Interviewer: The target is an SRPBCC domain-containing protein from Bacillales: MSFESVPDPDIKSIETDYPKSGNWVQIPSGTDEITFSVKAENTETVLFWLIPTGTQTWTERKLIGYDINEGDNDFTLTWKIDKDSLHDHLKVQALGENKIMSDIINLFMEQ

The starting nanobody, numbered sequentially along its chain, is: QVQLVETGGGLVQPGGSLRLSCTASGFTLRRYKTRWVRQAPGKGLEWLSGIGAGINIKTYADSVKGRFTISRDNAKNTLYLQMNSLQPDDTAVYFCAARSAPIFYGGDLEPPTTYWGQGTQVTVSS

Predicted complex (target, then binder):
């Protein structure tokens, strides 16, 4: 009997309500909520982290949510934005059986 | 009040077709992950098909792929399931469901809520 290795998590896309320019999501000034949608295969849980841009900012990370796979490989979070401006990383962590994959999109909103 | 109402069930001969509808009131379907499931007599729930929240990605169980088509009309706030090539073992009560995203607000994470319809009977018999 041969064993196949368990496939690693694979983040296919990160989408939001707002358009991207490059890897920056352009959020209109005054926006009060945003929905993130992550498609990821071989993934049980996706964690959503908000991280200020800049040097050594991982230690300032804030877990803003998570979602669990319901069989559709689609992981969502609505964030009711509590800041007047955004210049932040949204870091997504896809958690599989024994492995993690991460990806980042950036959030921009002027005051 | 939040409500999902399925319609379009009935009796059909093998090989026939039916279109199920699921109309939402009290909330907007486009912001919810939506899906169809069924329960055959004496069986558990079987997931059939879904549409993602905010993005229009459609998924299907292998048992119905190629025969069933899910769609959503946001203007009518209605989810559809077109069922073709129906066979007797498709006989079941069909339910639609809508699941909210988890919501991060005020430092707290609100868990998702799932709303269910009451179901519509589909019977495939000669």
């Amino acid at each position: 009997m041969s064993f196949e290795s368990v496939p690693d998590p694979d983040i296919k896309s990160i989408e939001t309500d707002y358009p991207k320019s490059g890897n920056w999501v352009q959020i209109p000034s005054g926006t009060d909520e945003i929905t993130f949608s992550v498609k990821a295969e071989n993934t049980e849980t996706v964690l959503f982290w908000l991280i200020p841009t800049g040097t050594q900012t991982w230690t300032e990370r804030k877990l803003i949510g998570y979602d669990i796979n319901e069989g559709d490989n689609d992981f969502t979070l609505t964030w009711k934005i509590d800041k007047d401006s955004l210049h932040d990383h949204l870091k997504v962590q896809a958690l599989g059986e024994n492995k993690i994959m991460s990806d980042i999109i950036n959030l921009f909103m002027e005051q | 009040q939040v409500q999902l109402v399925e319609t379009g069930g009935g009796l059909v001969q093998p090989g026939g077709s039916l279109r199920l509808s699921c109309t939402a009131s009290g909330f907007t379907l486009r912001r919810y992950k939506t899906r169809w499931v069924r329960q055959a007599p004496g069986k558990g729930l079987e997931w059939l098909s879904g549409i993602g929240a905010g993005i229009n990605i459609k998924t299907y169980a292998d048992s119905v792929k190629g025969r069933f088509t899910i769609s959503r009309d946001n203007a009518k706030n209605t989810l559809y399931l077109q069922m073709n090539s129906l066979q007797p073992d498709d006989t079941a009560v069909y339910f639609c469901a809508a699941r909210s995203a988890p919501i991060f607000y005020g430092g707290d994470l609100e868990p998702p809520t799932t709303y269910w319809g009451q179901g519509t009977q589909v019977t495939v018999s000669s």

Designer: The structures and the effect of every substitution are inferred from computed predictions and their scoring, not measured.

Interviewer: What does the first candidate, Arg99Ser, do?

Designer: Arg99, in the binder's CDR3, forms salt bridges with target Asp67 and Glu70. The candidate ranks far worse than the starting design, which remains the parent. No reliable binding arrangement emerges, probably because a short, neutral serine cannot pair with that acidic patch.

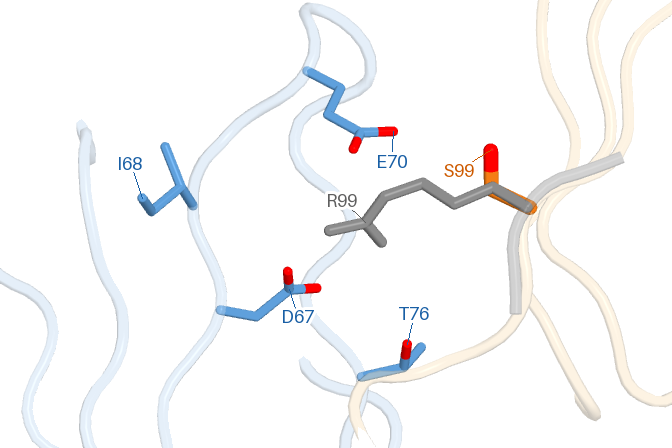
Arg99Ser beside target Asp67 and Glu70, with the old side chain gray, the new one orange and target residues blue. Here and below, any dashes link polar atoms that lie close in one sampled model; the text follows the consensus of the predictions, so the two can differ.

Interviewer: What about Ala53Pro, Ala101Ser and Ile103Met together?

Designer: In CDR2, the Ala53 backbone hydrogen-bonds to target Ser37. In CDR3, Ala101 rests against target Thr76 and Leu77, and Ile103 against Thr78 and Lys80. This combination is superior by the score and becomes the parent. Pro53 meets target Thr35 and Thr76, Ser101 adds a hydrogen bond to Thr76, and Met103 keeps the same partners. Closer engagement of Thr76 may help, but no substitution can be credited alone.

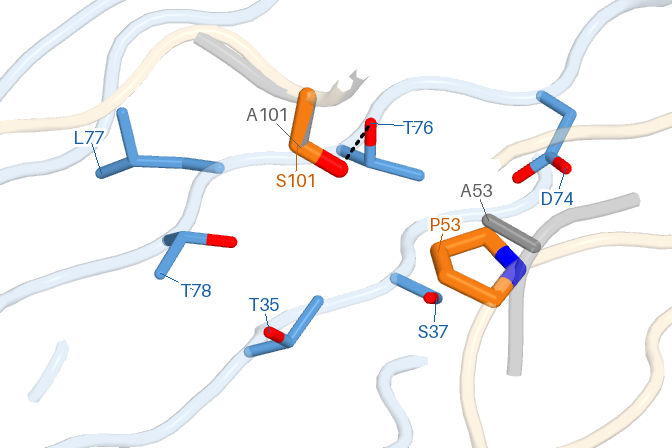
Ala101Ser and Ala53Pro near target Thr35, Ser37, Thr76 and Leu77.

Interviewer: And Gly54Asn with Met103Thr?

Designer: Gly54 in CDR2 only grazes target Asp17, while Met103 lies against target Thr78 and Lys80. The pair ranks better and is carried forward. Asn54 finds no stable partner, Thr103 keeps both neighbours, and binder Ile57 loosens from target Lys39, so the contacts don't explain the gain.

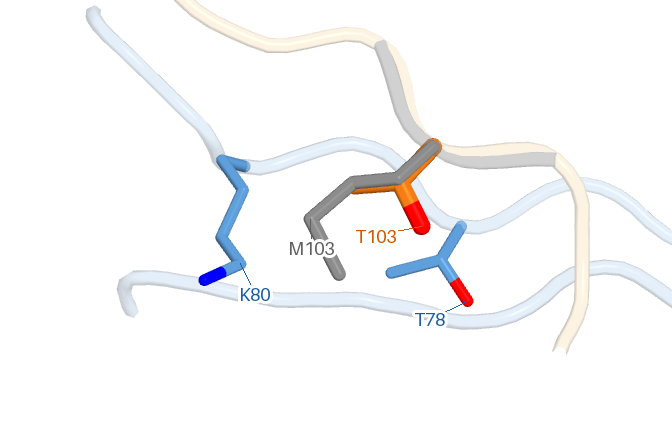
Met103Thr beside target Thr78 and Lys80.

Interviewer: How does Ile57His fare?

Designer: Ile57, in CDR2, just brushes target Ser13, Ser37, Lys39 and Asp74. Histidine is superior by the score and joins the parent. It settles against Lys39 and Asp74, while binder Arg30 gains a salt bridge to target Asp17. A polar ring plausibly suits this charged surface better than a hydrocarbon does.

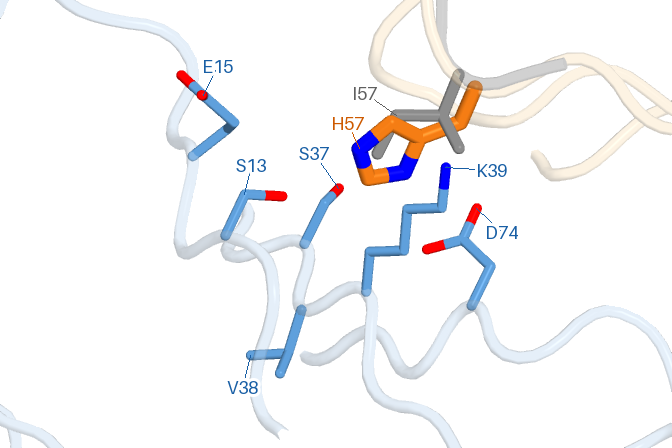
Ile57His among target Ser37, Lys39 and Asp74.

Interviewer: What happens with Thr103Tyr and Phe104Tyr?

Designer: Thr103 contacts target Thr78 and Lys80. Its neighbour Phe104 forms backbone hydrogen bonds with those residues and nestles against target Lys62, Ile64 and Trp79. The candidate ranks about level, so the parent stays. Tyr103 adds a hydrogen bond to target Glu33, and the old contacts persist. The new bond may merely replace one with water.

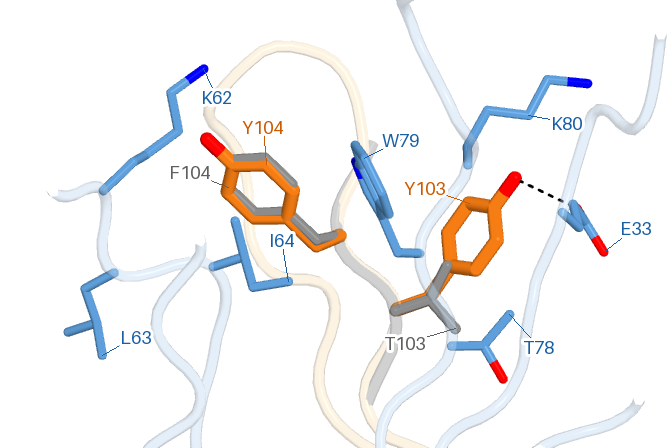
Thr103Tyr and Phe104Tyr with target Glu33, Ile64, Trp79 and Lys80.

Interviewer: And Thr103Ala?

Designer: This trims the side chain lying against target Thr78 and Lys80. It is far inferior by the score and is dropped. Ala103 makes only glancing contacts, and binder Phe104 and Leu109 lose target Lys62 and Gly65, respectively. Alanine seems too small to keep this stretch of CDR3 seated.

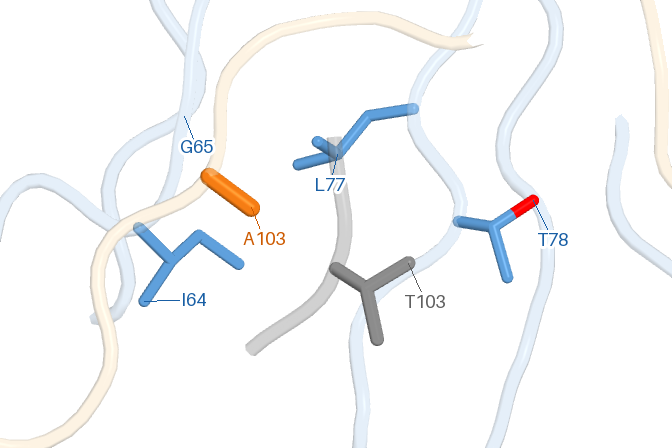
Thr103Ala near target Ile64, Gly65, Leu77 and Thr78, with the old binder laid onto the new pose.

Interviewer: What about Thr103Ile?

Designer: The same threonine, against target Thr78 and Lys80, reverts to the starting residue. The candidate ranks worse, so threonine stays. Ile103 now holds only Lys80, although it reached both in the starting design. A hydroxyl, which threonine and tyrosine share, may suit these polar neighbours.

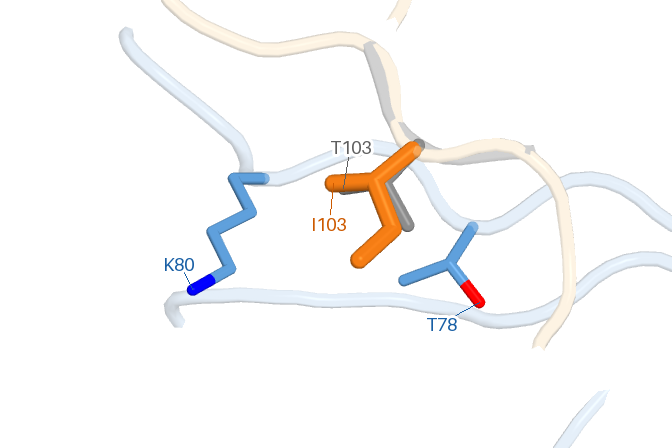
Thr103Ile beside target Thr78 and Lys80.

Interviewer: How does Leu109Arg compare?

Designer: Leu109, in CDR3, covers target Gly65 and Tyr66. Arginine ranks far worse and is discarded. It keeps Tyr66 and forms a salt bridge with target Asp67, but binder Phe104 loses target Lys62 and Trp79. The added charge pair apparently cannot repay the disturbed packing.

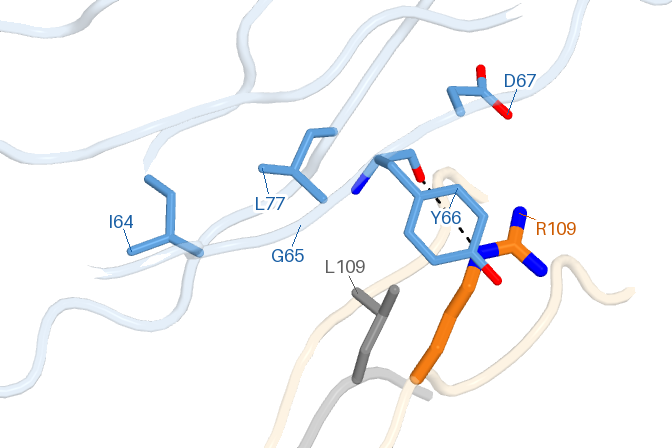
Leu109Arg near target Gly65, Tyr66 and Asp67.

Interviewer: What does Phe104Tyr do alone?

Designer: Phe104 sits against target Lys62, Ile64 and Trp79. The score is essentially unchanged, and the parent keeps phenylalanine. Tyrosine preserves those contacts and the backbone hydrogen bonds, suggesting that either ring serves and the hydroxyl adds little.

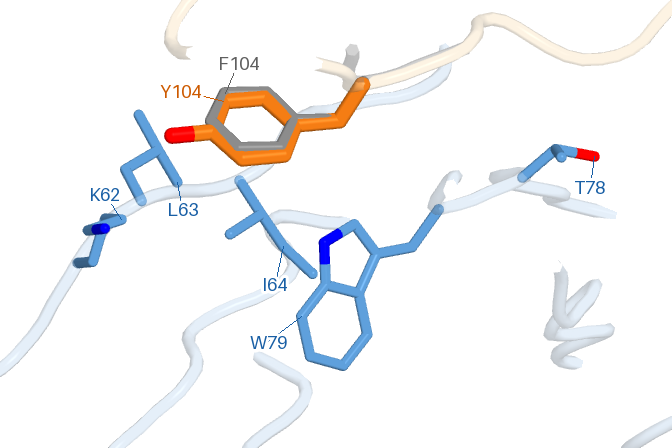
Phe104Tyr against target Lys62, Ile64 and Trp79.

Interviewer: And Arg31His with His57Asp?

Designer: Arg31, in CDR1, forms salt bridges with target Asp17 and Glu33, while His57 touches target Lys39 and Asp74. This pair is inferior by the score and is left behind. Asp57 gains a salt bridge to Lys39 but loses Asp74, and His31 has no lasting contact. Losing arginine's charge pairs may outweigh the gain, though either substitution could be responsible.

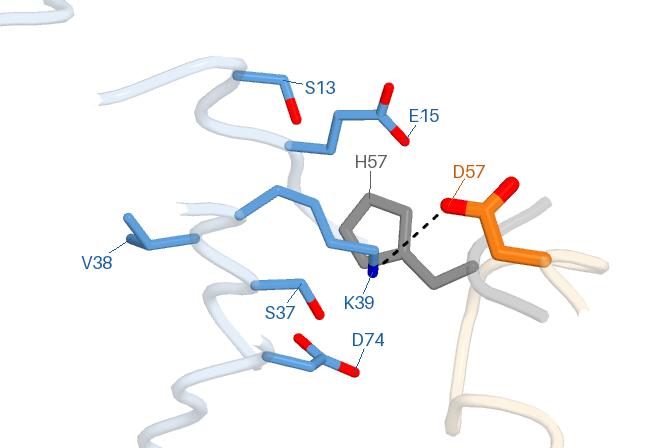
His57Asp near target Lys39 and Asp74.

Interviewer: What comes of Ser101Lys?

Designer: Ser101 hydrogen-bonds to target Thr76 and touches Leu77. Lysine ranks far worse, so serine remains. The complex has no dependable predicted arrangement; perhaps the long, charged chain cannot fit so close to the target strand.

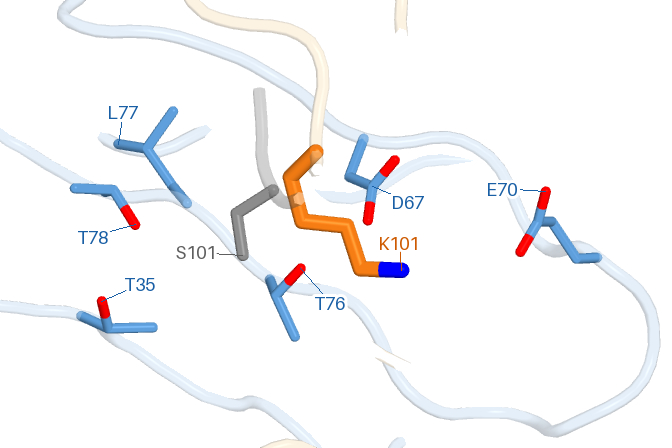
Ser101Lys, laid onto the earlier design's pose, near target Thr76, Leu77 and Thr78.

Interviewer: What about Gly52Phe?

Designer: Gly52, in CDR2, scarcely reaches target Asp74. The candidate ranks better and becomes the parent. The ring spreads over target Ser37, Asp74 and Thr76, probably filling space that glycine leaves empty. Binder Trp47, in the framework, now meets target Asp72, and binder Asn54 hydrogen-bonds to target Asp17, which loses its salt bridges to binder Arg30 and Arg31.

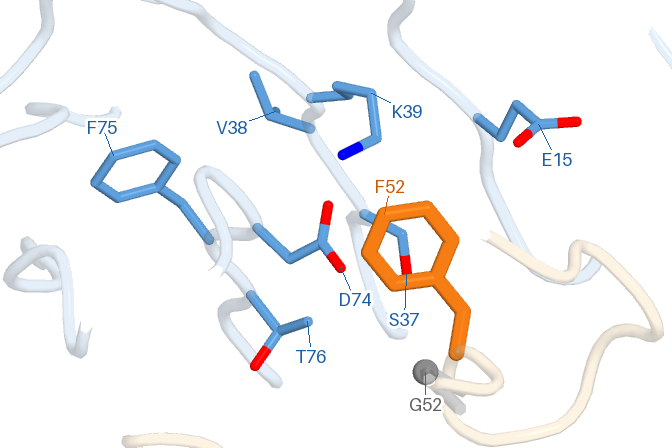
Gly52Phe beside target Ser37, Asp74 and Thr76.

Interviewer: How do Phe52Tyr and Pro102Lys fare together?

Designer: Phe52 covers target Ser37, Asp74 and Thr76. Pro102, in CDR3, touches target Asp67 and pairs backbone to backbone with target Thr78. By the score this candidate is far inferior, and the parent stands. Its placement is too uncertain to assign contacts. The hydroxyl might crowd the interface, or losing proline might loosen the loop; the two effects cannot be separated.

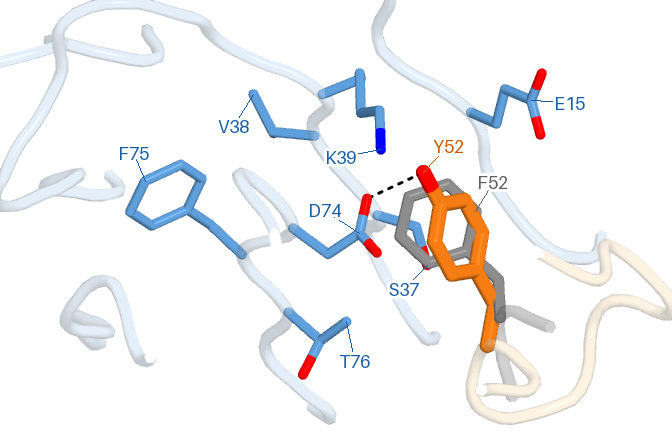
Phe52Tyr near target Ser37, Asp74 and Thr76.

Interviewer: And Ile55His?

Designer: Ile55, in CDR2, leans on target Glu15. Histidine ranks far worse and is not kept. It still touches Glu15, but binder His57 loses a hydrogen bond to that residue, binder Phe52 loses target Thr76, and binder Asn54 rearranges its hydrogen bonds. The ring's different shape may unsettle the surrounding loop.

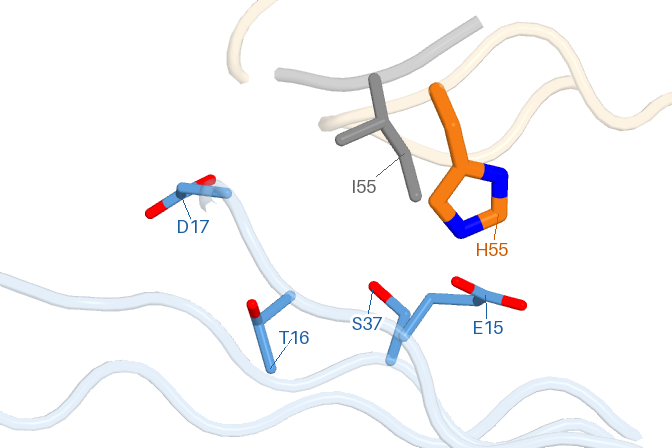
Ile55His beside target Glu15, Asp17 and Ser37.

Interviewer: What does Ser101Asn change?

Designer: Ser101 contacts target Thr76 and Leu77. The candidate roughly ties with the parent, which is retained. Asn101 hydrogen-bonds to target Thr76 and Thr78 but gives up Leu77, and binder Arg99 gains a bond to Thr76. A compact polar residue seems tolerated, with extra bonds perhaps offsetting lost packing.

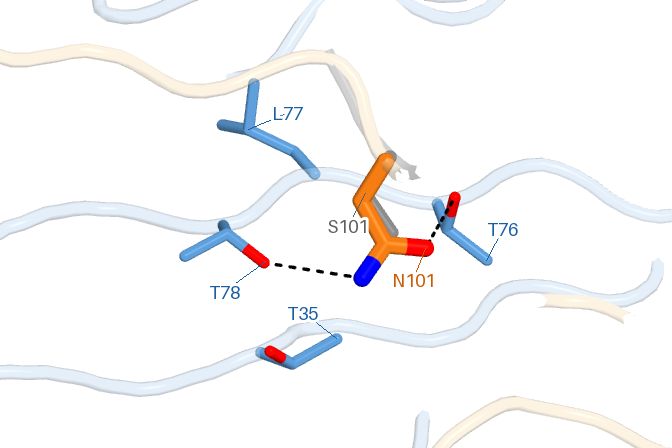
Ser101Asn near target Thr76, Leu77 and Thr78.

Interviewer: What about Asn54Thr, Thr59His and Leu109Phe?

Designer: Asn54 hydrogen-bonds to target Asp17 and Thr35. Thr59, also in CDR2, touches target Lys39 and hydrogen-bonds to Asp74, while Leu109 covers target Gly65 and Tyr66. The trio ranks far worse and is set aside. No trustworthy arrangement is predicted. Lost hydrogen bonds or bulkier rings could be responsible, but none of the substitutions can be singled out.

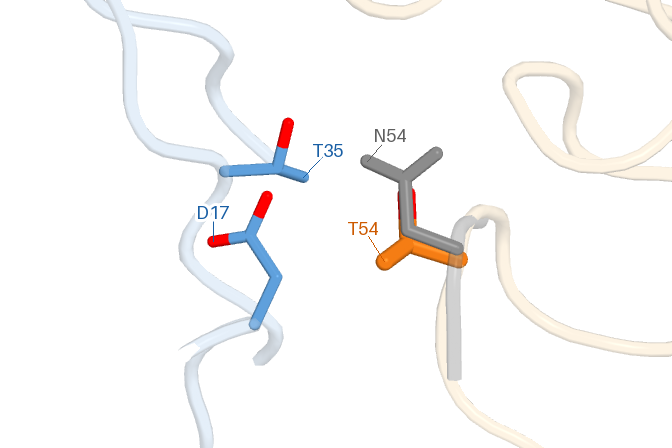
Asn54Thr beside target Asp17 and Thr35.

Interviewer: Which design ranks best overall?

Designer: The one carrying Gly52Phe, Ala53Pro, Gly54Asn, Ile57His, Ala101Ser and Ile103Thr ranks far better than the start and has a confidently predicted interface: QVQLVETGGGLVQPGGSLRLSCTASGFTLRRYKTRWVRQAPGKGLEWLSGIFPNINHKTYADSVKGRFTISRDNAKNTLYLQMNSLQPDDTAVYFCAARSSPTFYGGDLEPPTTYWGQGTQVTVSS

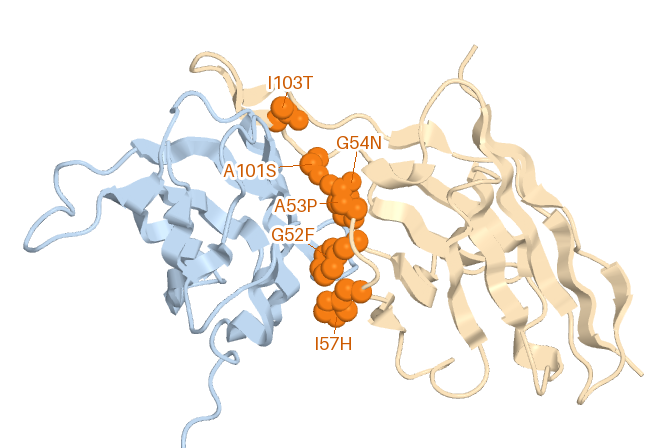
The whole final complex, with the target pale blue, the binder pale orange and side chains that differ from the start as orange spheres.

Interviewer: What does this target want from a binder?

Designer: The predictions favor positive side chains facing its acidic residues: binder Arg99 at target Asp67 and Glu70, accompanied by binder Arg31, Lys33 and Arg35 at target Glu33, Asp72 and Glu70, respectively.

In CDR3, they favor Pro102 and Phe104 pairing with the target backbone at Thr78 and Lys80. That goes with a compact residue at 101, threonine at 103 (tyrosine appears tolerated), either phenylalanine or tyrosine at 104, and leucine at 109.

In CDR2, they favor a space-filling phenylalanine at 52, isoleucine at 55 and histidine at 57, alongside Pro53 and the hydrogen-bonding Asn54 and Thr59.

They disfavor serine at binder position 99, lysine at 101, alanine or isoleucine at 103, arginine at 109 and histidine at 55. An extra salt bridge or hydrogen bond is no assurance of stronger predicted binding, especially when existing packing is lost.